Q: One arginine stands out on the MEDS domain-containing protein from Solirubrobacter, because both chains of an antibody Fv reach for it. The target sequence, which may be one domain of the protein, is MDSALESAFPGAACPHVAVLLPTPAEVAPTLASFYALGAKRNGWLFHRSLAGHADTDRASLTAAGLDVAQLEADGRMVFSEIELTISVEDYVHAWEPEFEAALARGFDAAWWARFPIGPDAEIIERSVDYDRAWDDHFHDRPCVSLCLFIVGDLERDHRAAQLALTHDTVLSG
The starting antibody, heavy then light chain, is VH: EVQLQQSGAELVKPGASVKLSCTASGFDITYSAMHWVKQRPEKGLEWIGRIYHGYGLLKYDPKFQDKATITADTSSNTAYLQLSSLTSEDTAVYYCAGVTLNSDEYWGQGTTLTVSS VL: DIQMTQSPASLSASVGETVTITCRASGNIKGDLAWYQQKQGKSPQLLVYNADKLEDGVPSRFSGSGSGTQYSLKINSLQPEDFGSYYCQHDESGPATFGGGTKLEIK

Predicted structure:
Amino acid sequence: MDSALESAFPGAACPHVAVLLPTPAEVAPTLASFYALGAKRNGWLFHRSLAGHADTDRASLTAAGLDVAQLEADGRMVFSEIELTISVEDYVHAWEPEFEAALARGFDAAWWARFPIGPDAEIIERSVDYDRAWDDHFHDRPCVSLCLFIVGDLERDHRAAQLALTHDTVLSG
Amino acid sequence: EVQLQQSGAELVKPGASVKLSCTASGFDITYSAMHWVKQRPEKGLEWIGRIYHGYGLLKYDPKFQDKATITADTSSNTAYLQLSSLTSEDTAVYYCAGVTLNSDEYWGQGTTLTVSS
Amino acid sequence: DIQMTQSPASLSASVGETVTITCRASGNIKGDLAWYQQKQGKSPQLLVYNADKLEDGVPSRFSGSGSGTQYSLKINSLQPEDFGSYYCQHDESGPATFGGGTKLEIK
């Protein structure tokens, strides 16, 4: 995974990468590798958690070997909680001030990742809209985006497979 | 091993309320859809609603909107179904079902609710 | 709201026969249809998802088909363990809705 991630993020463009994972057990290790690469490349790390679950995500990433406490203390990593009931516009624009402030502090790019998408039809439909709007807004910005998909979900809902295929690069775990 | 363990049988009087529980082990309900289904022998399976707690989403079949309240507590990994203003029409077996992050589906064993004077 | 009309309500067949159960949606559900089996005294179990995909461990004598508003579950060469109740269900564009069920009795 680490070498595949390095190849997917060559540093020239703002890639939007999908990673297909066999099971949920690979989520935390994959995110930890993504954020570790971002830190090595002078990135500002942004992790989007489900409402009420930022501490759970911190613990999972720490257990996967990422020094979350130090990254947060250094102002290099931020956890943000969100509900998928917000408007598409609010989803995209909520972080623009923090993103701009991070670039002003000297980070070379933002490294975005989010919670995995579940198999619910409503979640998938909303996620299509959110990802499209995200891509439209940040495509030409200094950012790197990682989206995680579980193979079982792609087998159960063709819309999840179509969403994964809208990404610049699709990696298999 | 993945399991959904439902609370035990309930015998309640008309007009009361009851709260049924469904505790998951082997997966995290935060990222899972937790469904409730009612079954009376003559009516078959009736979907009551679903909570996707980590995503902030909650949906009910309209005919249960004034009868049922679905909640979840992620710290105890438990989903709940509260039924209010009970009548004999609420006598049924109630199932919970969970759809996990990787699209596996699990069902609880069912809870028998009897509403009787 | 999408309504599911399932037929027949009950069905008797002999071991070794082939039976078909149908489910009609009141509007196009685009193949978002599941079939469940429920044996007496047990929780429902998923057999088919996405109209024609078999759940792991389900015998190949079961098959689902259909599109748009018309869907079927076919059971080839019935076995004694196949009797029980069968339900279709969809979960697109609204509350999940079960069909009325089909009781399959083997005679």
């Amino acid at each position: 995974m680490d070498s595949a991630l390095e190849s997917a993020f060559p540093g020239a463009a703002c890639p939007h990468v999908a990673v297909l994972l066999p099971t949920p057990a690979e989520v935390a290790p994959t995110l930890a590798s993504f954020y570790a690469l971002g830190a090595k490349r002078n990135g500002w790390l942004f992790h989007r958690s489900l409402a009420g679950h930022a501490d759970t995500d911190r613990a999972s990433l720490t257990a996967a070997g990422l020094d979350v406490a130090q990254l947060e203390a250094d102002g290099r990593m931020v956890f943000s909680e969100i509900e998928l009931t917000i408007s598409v516009e609010d989803y995209v624009h909520a972080w623009e001030p923090e993103f701009e402030a991070a670039l002003a502090r000297g980070f070379d790019a933002a490294w975005w990742a989010r919670f995995p998408i579940g198999p619910d039809a409503e979640i998938i439909e909303r996620s299509v809209d959110y990802d499209r709007a995200w891509d439209d807004h940040f495509h030409d910005r200094p950012c790197v985006s990682l989206c995680l998909f579980i193979v079982g979900d792609l087998e159960r809902d063709h819309r999840a497979a179509q969403l994964a295929l809208t990404h610049d690069t699709v990696l298999s775990g | 091993e993945v399991q959904l363990q439902q609370s035990g049988a309930e015998l309640v009087k008309p007009g009361a309320s009851v709260k049924l529980s469904c505790t998951a082990s082997g997966f995290d309900i935060t990222y899972s859809a937790m469904h409730w289904v009612k079954q009376r022998p003559e009516k078959g399976l009736e979907w009551i609603g679903r909570i996707y707690h980590g995503y902030g989403l909650l949906k009910y079949d309209p005919k249960f909107q004034d009868k049922a309240t679905i909640t979840a507590d992620t710290s105890s990994n438990t989903a709940y179904l509260q039924l209010s203003s009970l009548t004999s029409e609420d006598t049924a077996v109630y199932y919970c079902a969970g759809v996990t992050l990787n699209s596996d589906e699990y069902w609880g064993q069912g809870t028998t609710l009897t509403v009787s004077s | 709201d999408i309504q599911m009309t399932q037929s027949p309500a009950s069905l008797s067949a002999s071991v070794g026969e082939t039976v078909t159960i149908t489910c009609r949606a009141s509007g196009n559900i685009k193949g978002d249809l599941a079939w469940y089996q429920q044996k007496q005294g047990k929780s429902p179990q998923l057999l088919v998802y996405n109209a024609d995909k078999l759940e792991d461990g389900v015998p190949s004598r079961f098959s689902g088909s259909g599109s748009g508003t018309q869907y079927s579950l076919k059971i080839n060469s019935l076995q004694p363990e196949d009797f029980g109740s069968y339900y279709c269900q969809h979960d697109e564009s609204g509350p999940a809705t079960f069909g009325g069920g089909t009781k399959l009795e083997i005679k």
What holds them together?

A: That arginine is the target's R156. Every pose and every verdict here comes from a model's prediction; nothing has been measured. In the starting pose, H:S103 makes backbone H-bonds to the target's D153 and R156, L:Y49 packs on R156, and L:E55 forms a salt bridge with it. Nearby, H:R50 pairs with the target's acidic D120 and E122, while H:Y55, H:L57 and H:L101 cover a greasy, proline-rich patch that includes L50, P24, P116 and I123. This design is the first reference.

Q: Start with H:V99I, in CDR-H3. Is the interaction with the target likely to be reinforced by it?

A: Yes, likely reinforced, so I99 enters the reference. V99 only grazes the target's P119, whereas I99 packs against it. The extra carbon probably fills more space beside that proline. H:N102 also gains a side-chain H-bond to the backbone of G152.

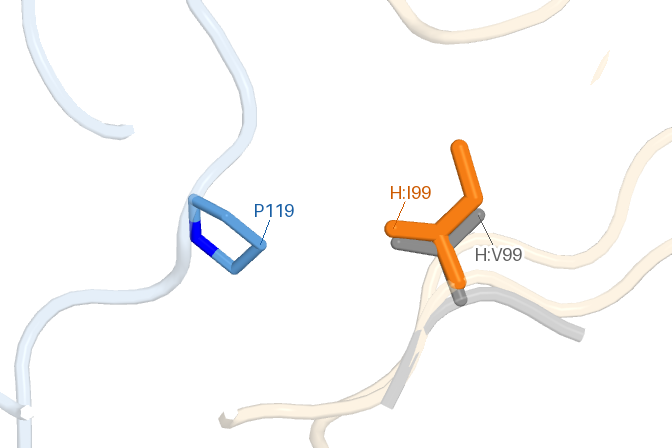
H:V99I beside the target's P119, with the old side chain in gray, the new one in orange and the target in blue. Dashes in these pictures mark polar contacts in a single prediction; the text counts only contacts that most of the models share.

Q: Next, H:D28N+G54T+N102Q, one mutation in each heavy-chain CDR. Classify the predicted effect on interface affinity: enhancing, neutral, or detrimental?

A: Detrimental, and by a large predicted margin; the reference stays. There, D28 has no lasting contact, G54 sits lightly near the target's L50, A51 and I82, and N102 packs on P24 and I150 while bonding to G152. The candidate gets no trustworthy pose, so its contacts cannot explain the loss or say which mutation is to blame.

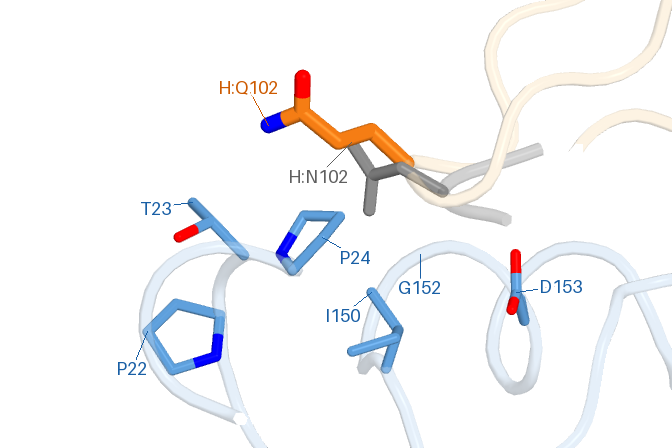
H:N102Q with the target's P24, I150, G152 and D153 among the residues drawn.

Q: Now H:Y52G+S103Q with L:Y49R, touching CDR-H2, CDR-H3 and the light-chain framework. Would you keep the variant or drop it?

A: Drop it; predicted binding suffers badly. In the reference, Y52 packs on the target's D120 and I123, S103 bonds to D153 and R156, and L:Y49 packs on R156. The model finds no dependable pose for the candidate. An arginine facing R156 may add charge repulsion, but the three mutations cannot be separated.

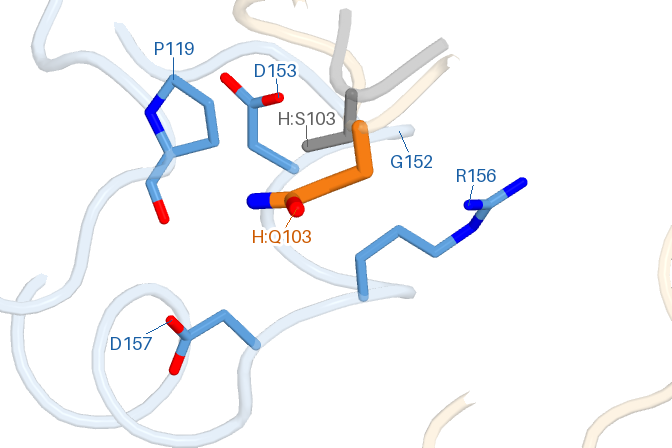
H:S103Q, the variant laid onto the earlier design's pose, near the target's D153 and R156.

Q: Take H:Y55E+I99V+T100N, in CDR-H2 and CDR-H3. Is the interaction with the target likely to be reinforced by it?

A: No, likely undermined. Y55 packs on the target's L50, L84, F115 and I123 and H-bonds to the backbone of P116 and G118; E55 keeps no steady contact. V99 still packs on P119, and position 100 stays marginal. A charged side chain probably suits that greasy patch poorly, though the trio is untested apart. The reference is unchanged.

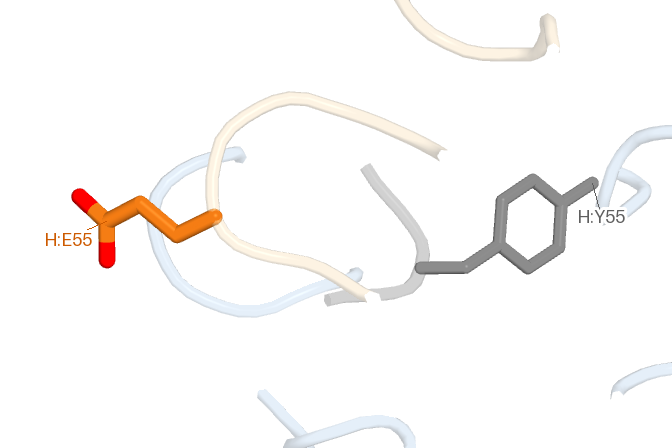
H:Y55E, with the old binder laid onto the new pose; no target residue is close enough to be drawn.

Q: H:L101Y puts an aromatic ring in CDR-H3. Classify the predicted effect on interface affinity: enhancing, neutral, or detrimental?

A: Detrimental, with a large predicted drop, so L101 stays. It packs on the target's P24, P116 and I150. With Y101 the model commits to no clear pose, which leaves the reason open.

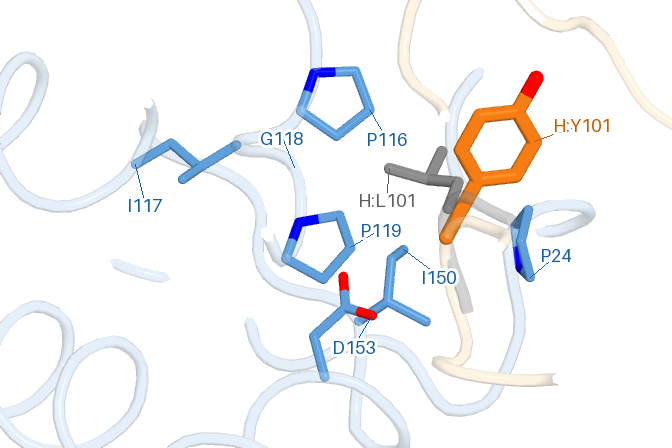
H:L101Y, the variant laid onto the earlier design's pose, near the target's P24, P116 and I150.

Q: H:S103G strips a side chain from CDR-H3. Would you keep the variant or drop it?

A: Drop it; predicted binding falls steeply. S103 makes backbone H-bonds to the target's D153 and R156, and its side chain adds another to D153. Glycine cannot supply that side-chain bond, a plausible part of the loss, but the candidate's pose is too uncertain to show what remains.

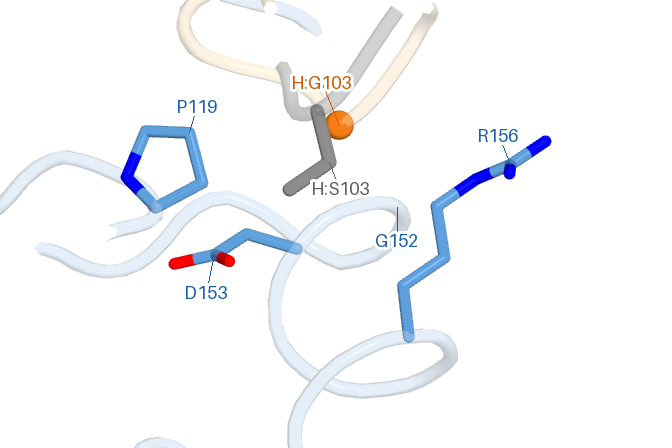
H:S103G near the target's P119, G152, D153 and R156.

Q: H:N102G does the same next door. Is the interaction with the target likely to be reinforced by it?

A: Yes, likely reinforced, and G102 joins the reference. N102 gives up its packing on the target's P24 and I150 and its bond to G152. In return, the backbone of G102 H-bonds to D153, and H:Y31 gains an H-bond to D57. Losing the side chain may let the loop's backbone sit closer to D153.

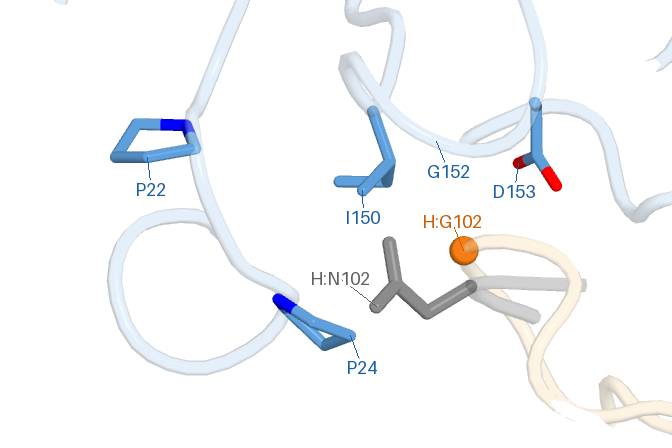
H:N102G near the target's P24, I150, G152 and D153.

Q: H:Y31L+S103E with L:E55Q spans CDR-H1, CDR-H3 and CDR-L2. Classify the predicted effect on interface affinity: enhancing, neutral, or detrimental?

A: Detrimental, again by a wide predicted margin; the reference holds. L31 still packs on the target's L50 and adds F115, but loses the bond to D57. E103 packs more widely, yet its negative charge lies close to D153. L:Q55 loses the salt bridge to R156. Unfavorable charge is the likeliest theme, with no single mutation isolated.

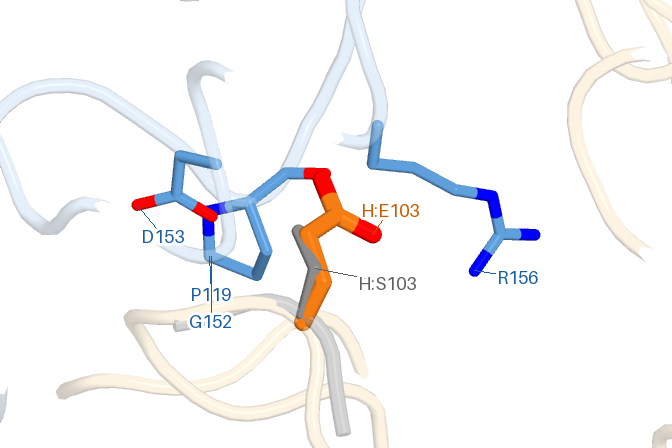
H:S103E near the target's P119, G152, D153 and R156.

Q: Then H:I99V+L101W with L:Y49N, in CDR-H3 and the light-chain framework. Would you keep the variant or drop it?

A: Drop it; predicted binding suffers greatly. V99 still packs on the target's P119. W101 keeps P24 and P116, adds V27 and F115, and gives up I150. L:N49 only skims R156, where the tyrosine packed, although L:N50 now packs there. These mixed changes do not explain so large a loss, and the mutations cannot be told apart.

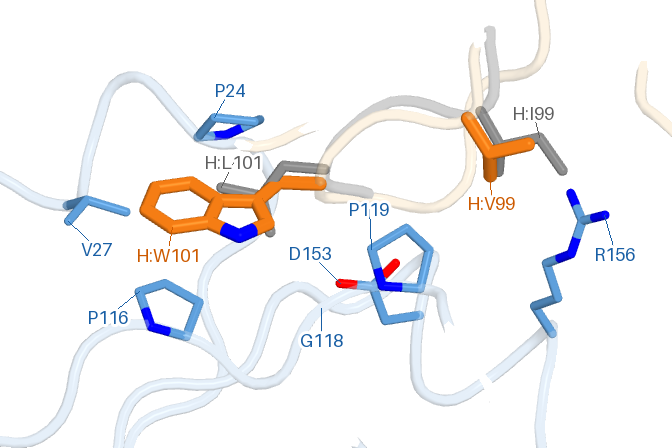
H:L101W and H:I99V near the target's P24, V27, P116 and P119, among others.

Q: H:L101Y comes up again, this time on the reference carrying G102. Is the interaction with the target likely to be reinforced by it?

A: No, likely undermined, and severely. This time the pose is clear: Y101 keeps the target's P24, P116 and I150, adds I117 and G118, and its side chain H-bonds to the backbone of P116. That looks richer than what L101 offers, so the contacts do not explain the verdict. L101 stays.

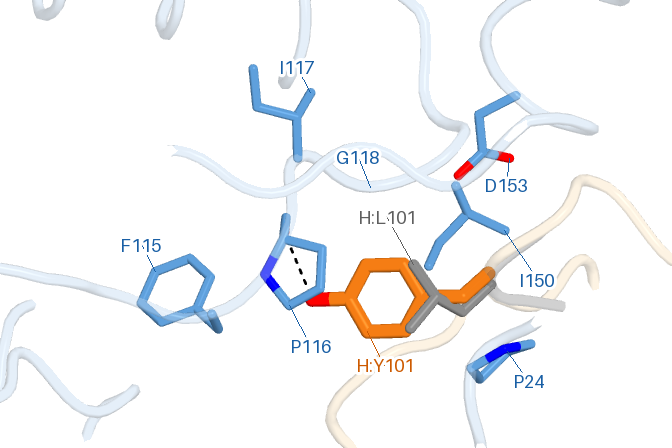
H:L101Y near the target's P24, F115, P116, I117, G118 and I150, among others.

Q: H:T30S trims a methyl group in CDR-H1. Classify the predicted effect on interface affinity: enhancing, neutral, or detrimental?

A: Neutral, as predicted, so T30 stays. It packs on the target's H53, while S30 makes only faint contact with H53 and L50. This small contact probably contributes little.

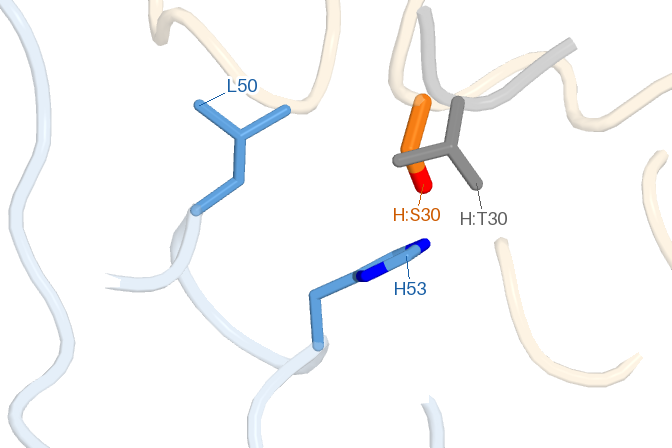
H:T30S near the target's L50 and H53.

Q: H:R50K+L:K30D changes charged residues in CDR-H2 and CDR-L1. Would you keep the variant or drop it?

A: Keep it; predicted binding improves, and both mutations enter the reference. K50 holds its salt bridge to the target's D120 but loses the one to E122. Position L:30 has no steady contact before or after. Elsewhere, H:G54 gains a backbone-to-backbone H-bond with A51, and H:L101 adds packing on F115. Lysine preserves the positive charge the acids call for, but the source of the gain is unclear and the pair is never split.

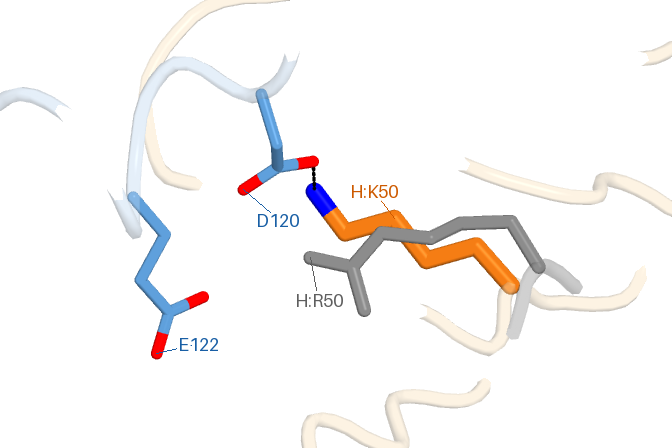
H:R50K near the target's D120 and E122.

Q: H:T30S+Y52F removes a methyl in CDR-H1 and a hydroxyl in CDR-H2. Is the interaction with the target likely to be reinforced by it?

A: No, likely left as is; the reference does not move. S30 keeps both the H-bond to the target's H53 and the packing on it. F52 loses the side-chain bond to the backbone of G118 but still packs on P119, D120 and I123. The aromatic ring probably matters more here than the hydroxyl.

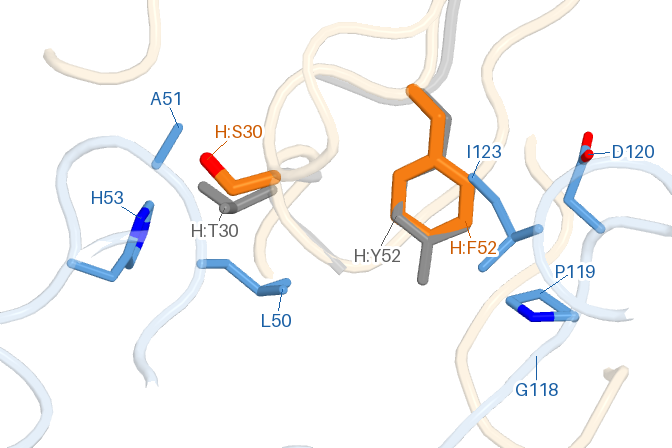
H:Y52F and H:T30S near the target's H53, G118, P119, D120 and I123, among others.

Q: H:S103G returns, on the reference with K50 and L:D30. Classify the predicted effect on interface affinity: enhancing, neutral, or detrimental?

A: Detrimental, by a plain predicted margin. G103 keeps the backbone H-bonds to the target's D153 and R156 but loses the side-chain bond to D153 and the packing on R156. H:Y52 also lets go of G118 and P119. The small polar side chain therefore seems worth having, and S103 stays.

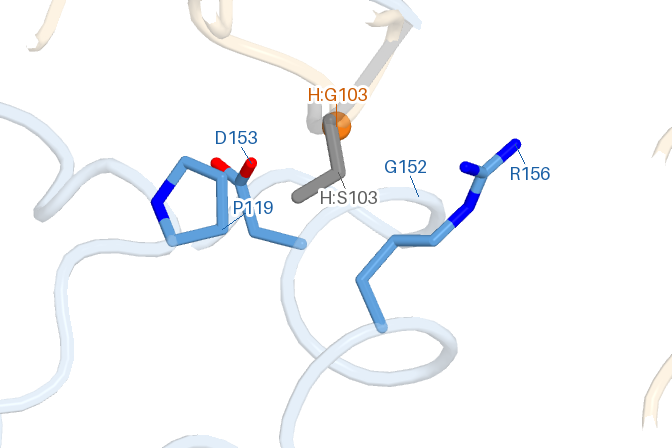
H:S103G near the target's P119, G152, D153 and R156.

Q: H:T30S+L101Y with L:S93W joins CDR-H1, CDR-H3 and CDR-L3. Would you keep the variant or drop it?

A: Keep it; predicted binding improves, and all three enter the reference. Y101 spreads over the target's P24, F115, P116, I117, G118, P119 and I150, and H-bonds to the backbone of P116. S30 contributes only faint contacts. L:W93 gives up the serine's bond to E125 and merely grazes R156. T30S looked neutral alone and L101Y harmful alone on earlier references, so the gain belongs to the combination; L:S93W is never tested by itself.

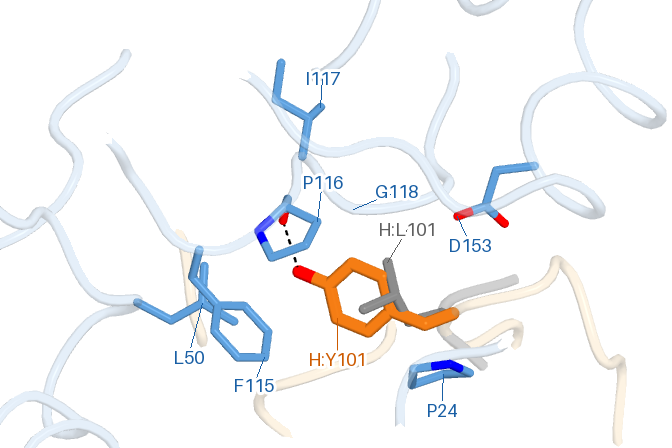
H:L101Y near the target's P24, L50, F115, P116, I117, G118 and D153.

Q: H:Y101H swaps one ring for another at that CDR-H3 position. Is the interaction with the target likely to be reinforced by it?

A: No, likely undermined, so Y101 stays. H101 still packs on the target's F115, P116 and G118, but loses P24, I117, P119, I150 and the bond to the backbone of P116. A smaller, more polar ring probably covers this greasy patch less well.

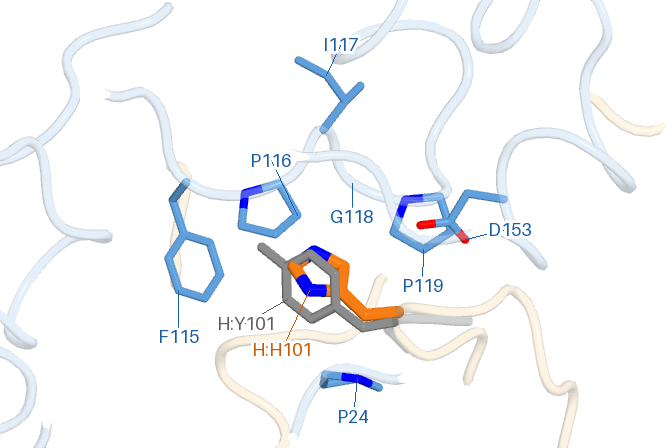
H:Y101H near the target's P24, F115, P116, I117, G118 and P119, among others.

Q: H:Y52F, in CDR-H2, is now on its own. Classify the predicted effect on interface affinity: enhancing, neutral, or detrimental?

A: Neutral, by prediction; the reference keeps Y52. F52 holds the target's G118, D120 and I123 and adds P119, while H:A33 loses D120 and H:Y101 loses P24. Again, the hydroxyl appears dispensable.

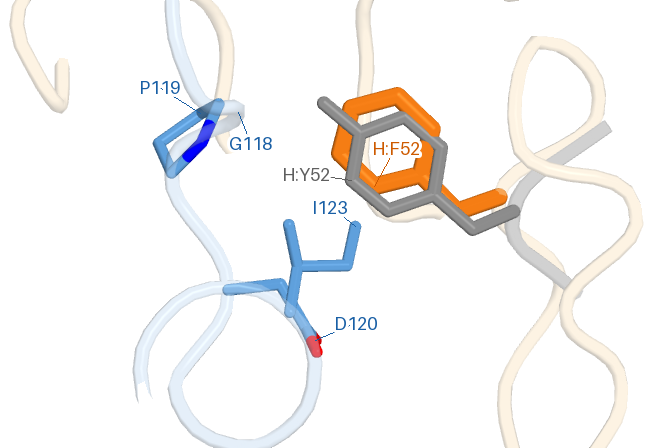
H:Y52F near the target's G118, P119, D120 and I123.

Q: Which design stands at the end?

A: The one carrying H:T30S+R50K+V99I+L101Y+N102G and L:K30D+S93W, predicted to bind far better than the start. Its sequence is VH: EVQLQQSGAELVKPGASVKLSCTASGFDISYSAMHWVKQRPEKGLEWIGKIYHGYGLLKYDPKFQDKATITADTSSNTAYLQLSSLTSEDTAVYYCAGITYGSDEYWGQGTTLTVSS VL: DIQMTQSPASLSASVGETVTITCRASGNIDGDLAWYQQKQGKSPQLLVYNADKLEDGVPSRFSGSGSGTQYSLKINSLQPEDFGSYYCQHDEWGPATFGGGTKLEIK

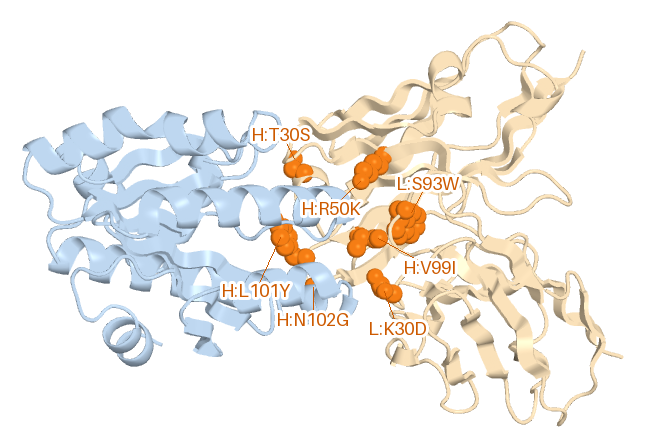
The whole final complex, target in pale blue and binder in pale orange, with side chains that differ from the start as orange spheres.

Q: So what does this target want from a binder?

A: The predictions favor a heavy chain that does three jobs. Against the greasy patch around the target's P24, L50, P116 and I123, they favor broad, mostly nonpolar side chains: tyrosine at H:55, an aromatic ring at H:52 with or without its hydroxyl, and isoleucine at H:99 against P119. At H:101, tyrosine pays off only in the later combination; leucine serves better before it, and histidine is worse after it.

Facing D120 and E122, they favor a positive charge at H:50; lysine works, though its gain came paired with L:K30D. Near D153 and R156, they favor glycine at H:102 and serine at H:103, whose backbones and small polar side chain meet the target closely. Glycine at H:103 loses twice, and the larger glutamine and glutamate appear only in losing groups.

The light chain is less settled. In the final pose, L:D91 and L:E92 form salt bridges with the target's R156 and R159, and L:Y49 packs on R156, so acids and a flat ring look suitable there. Best avoided are acids beside D153 or in the greasy patch, and an added arginine opposite R156, though each of these was seen only alongside other mutations. H:30 tolerates threonine or serine.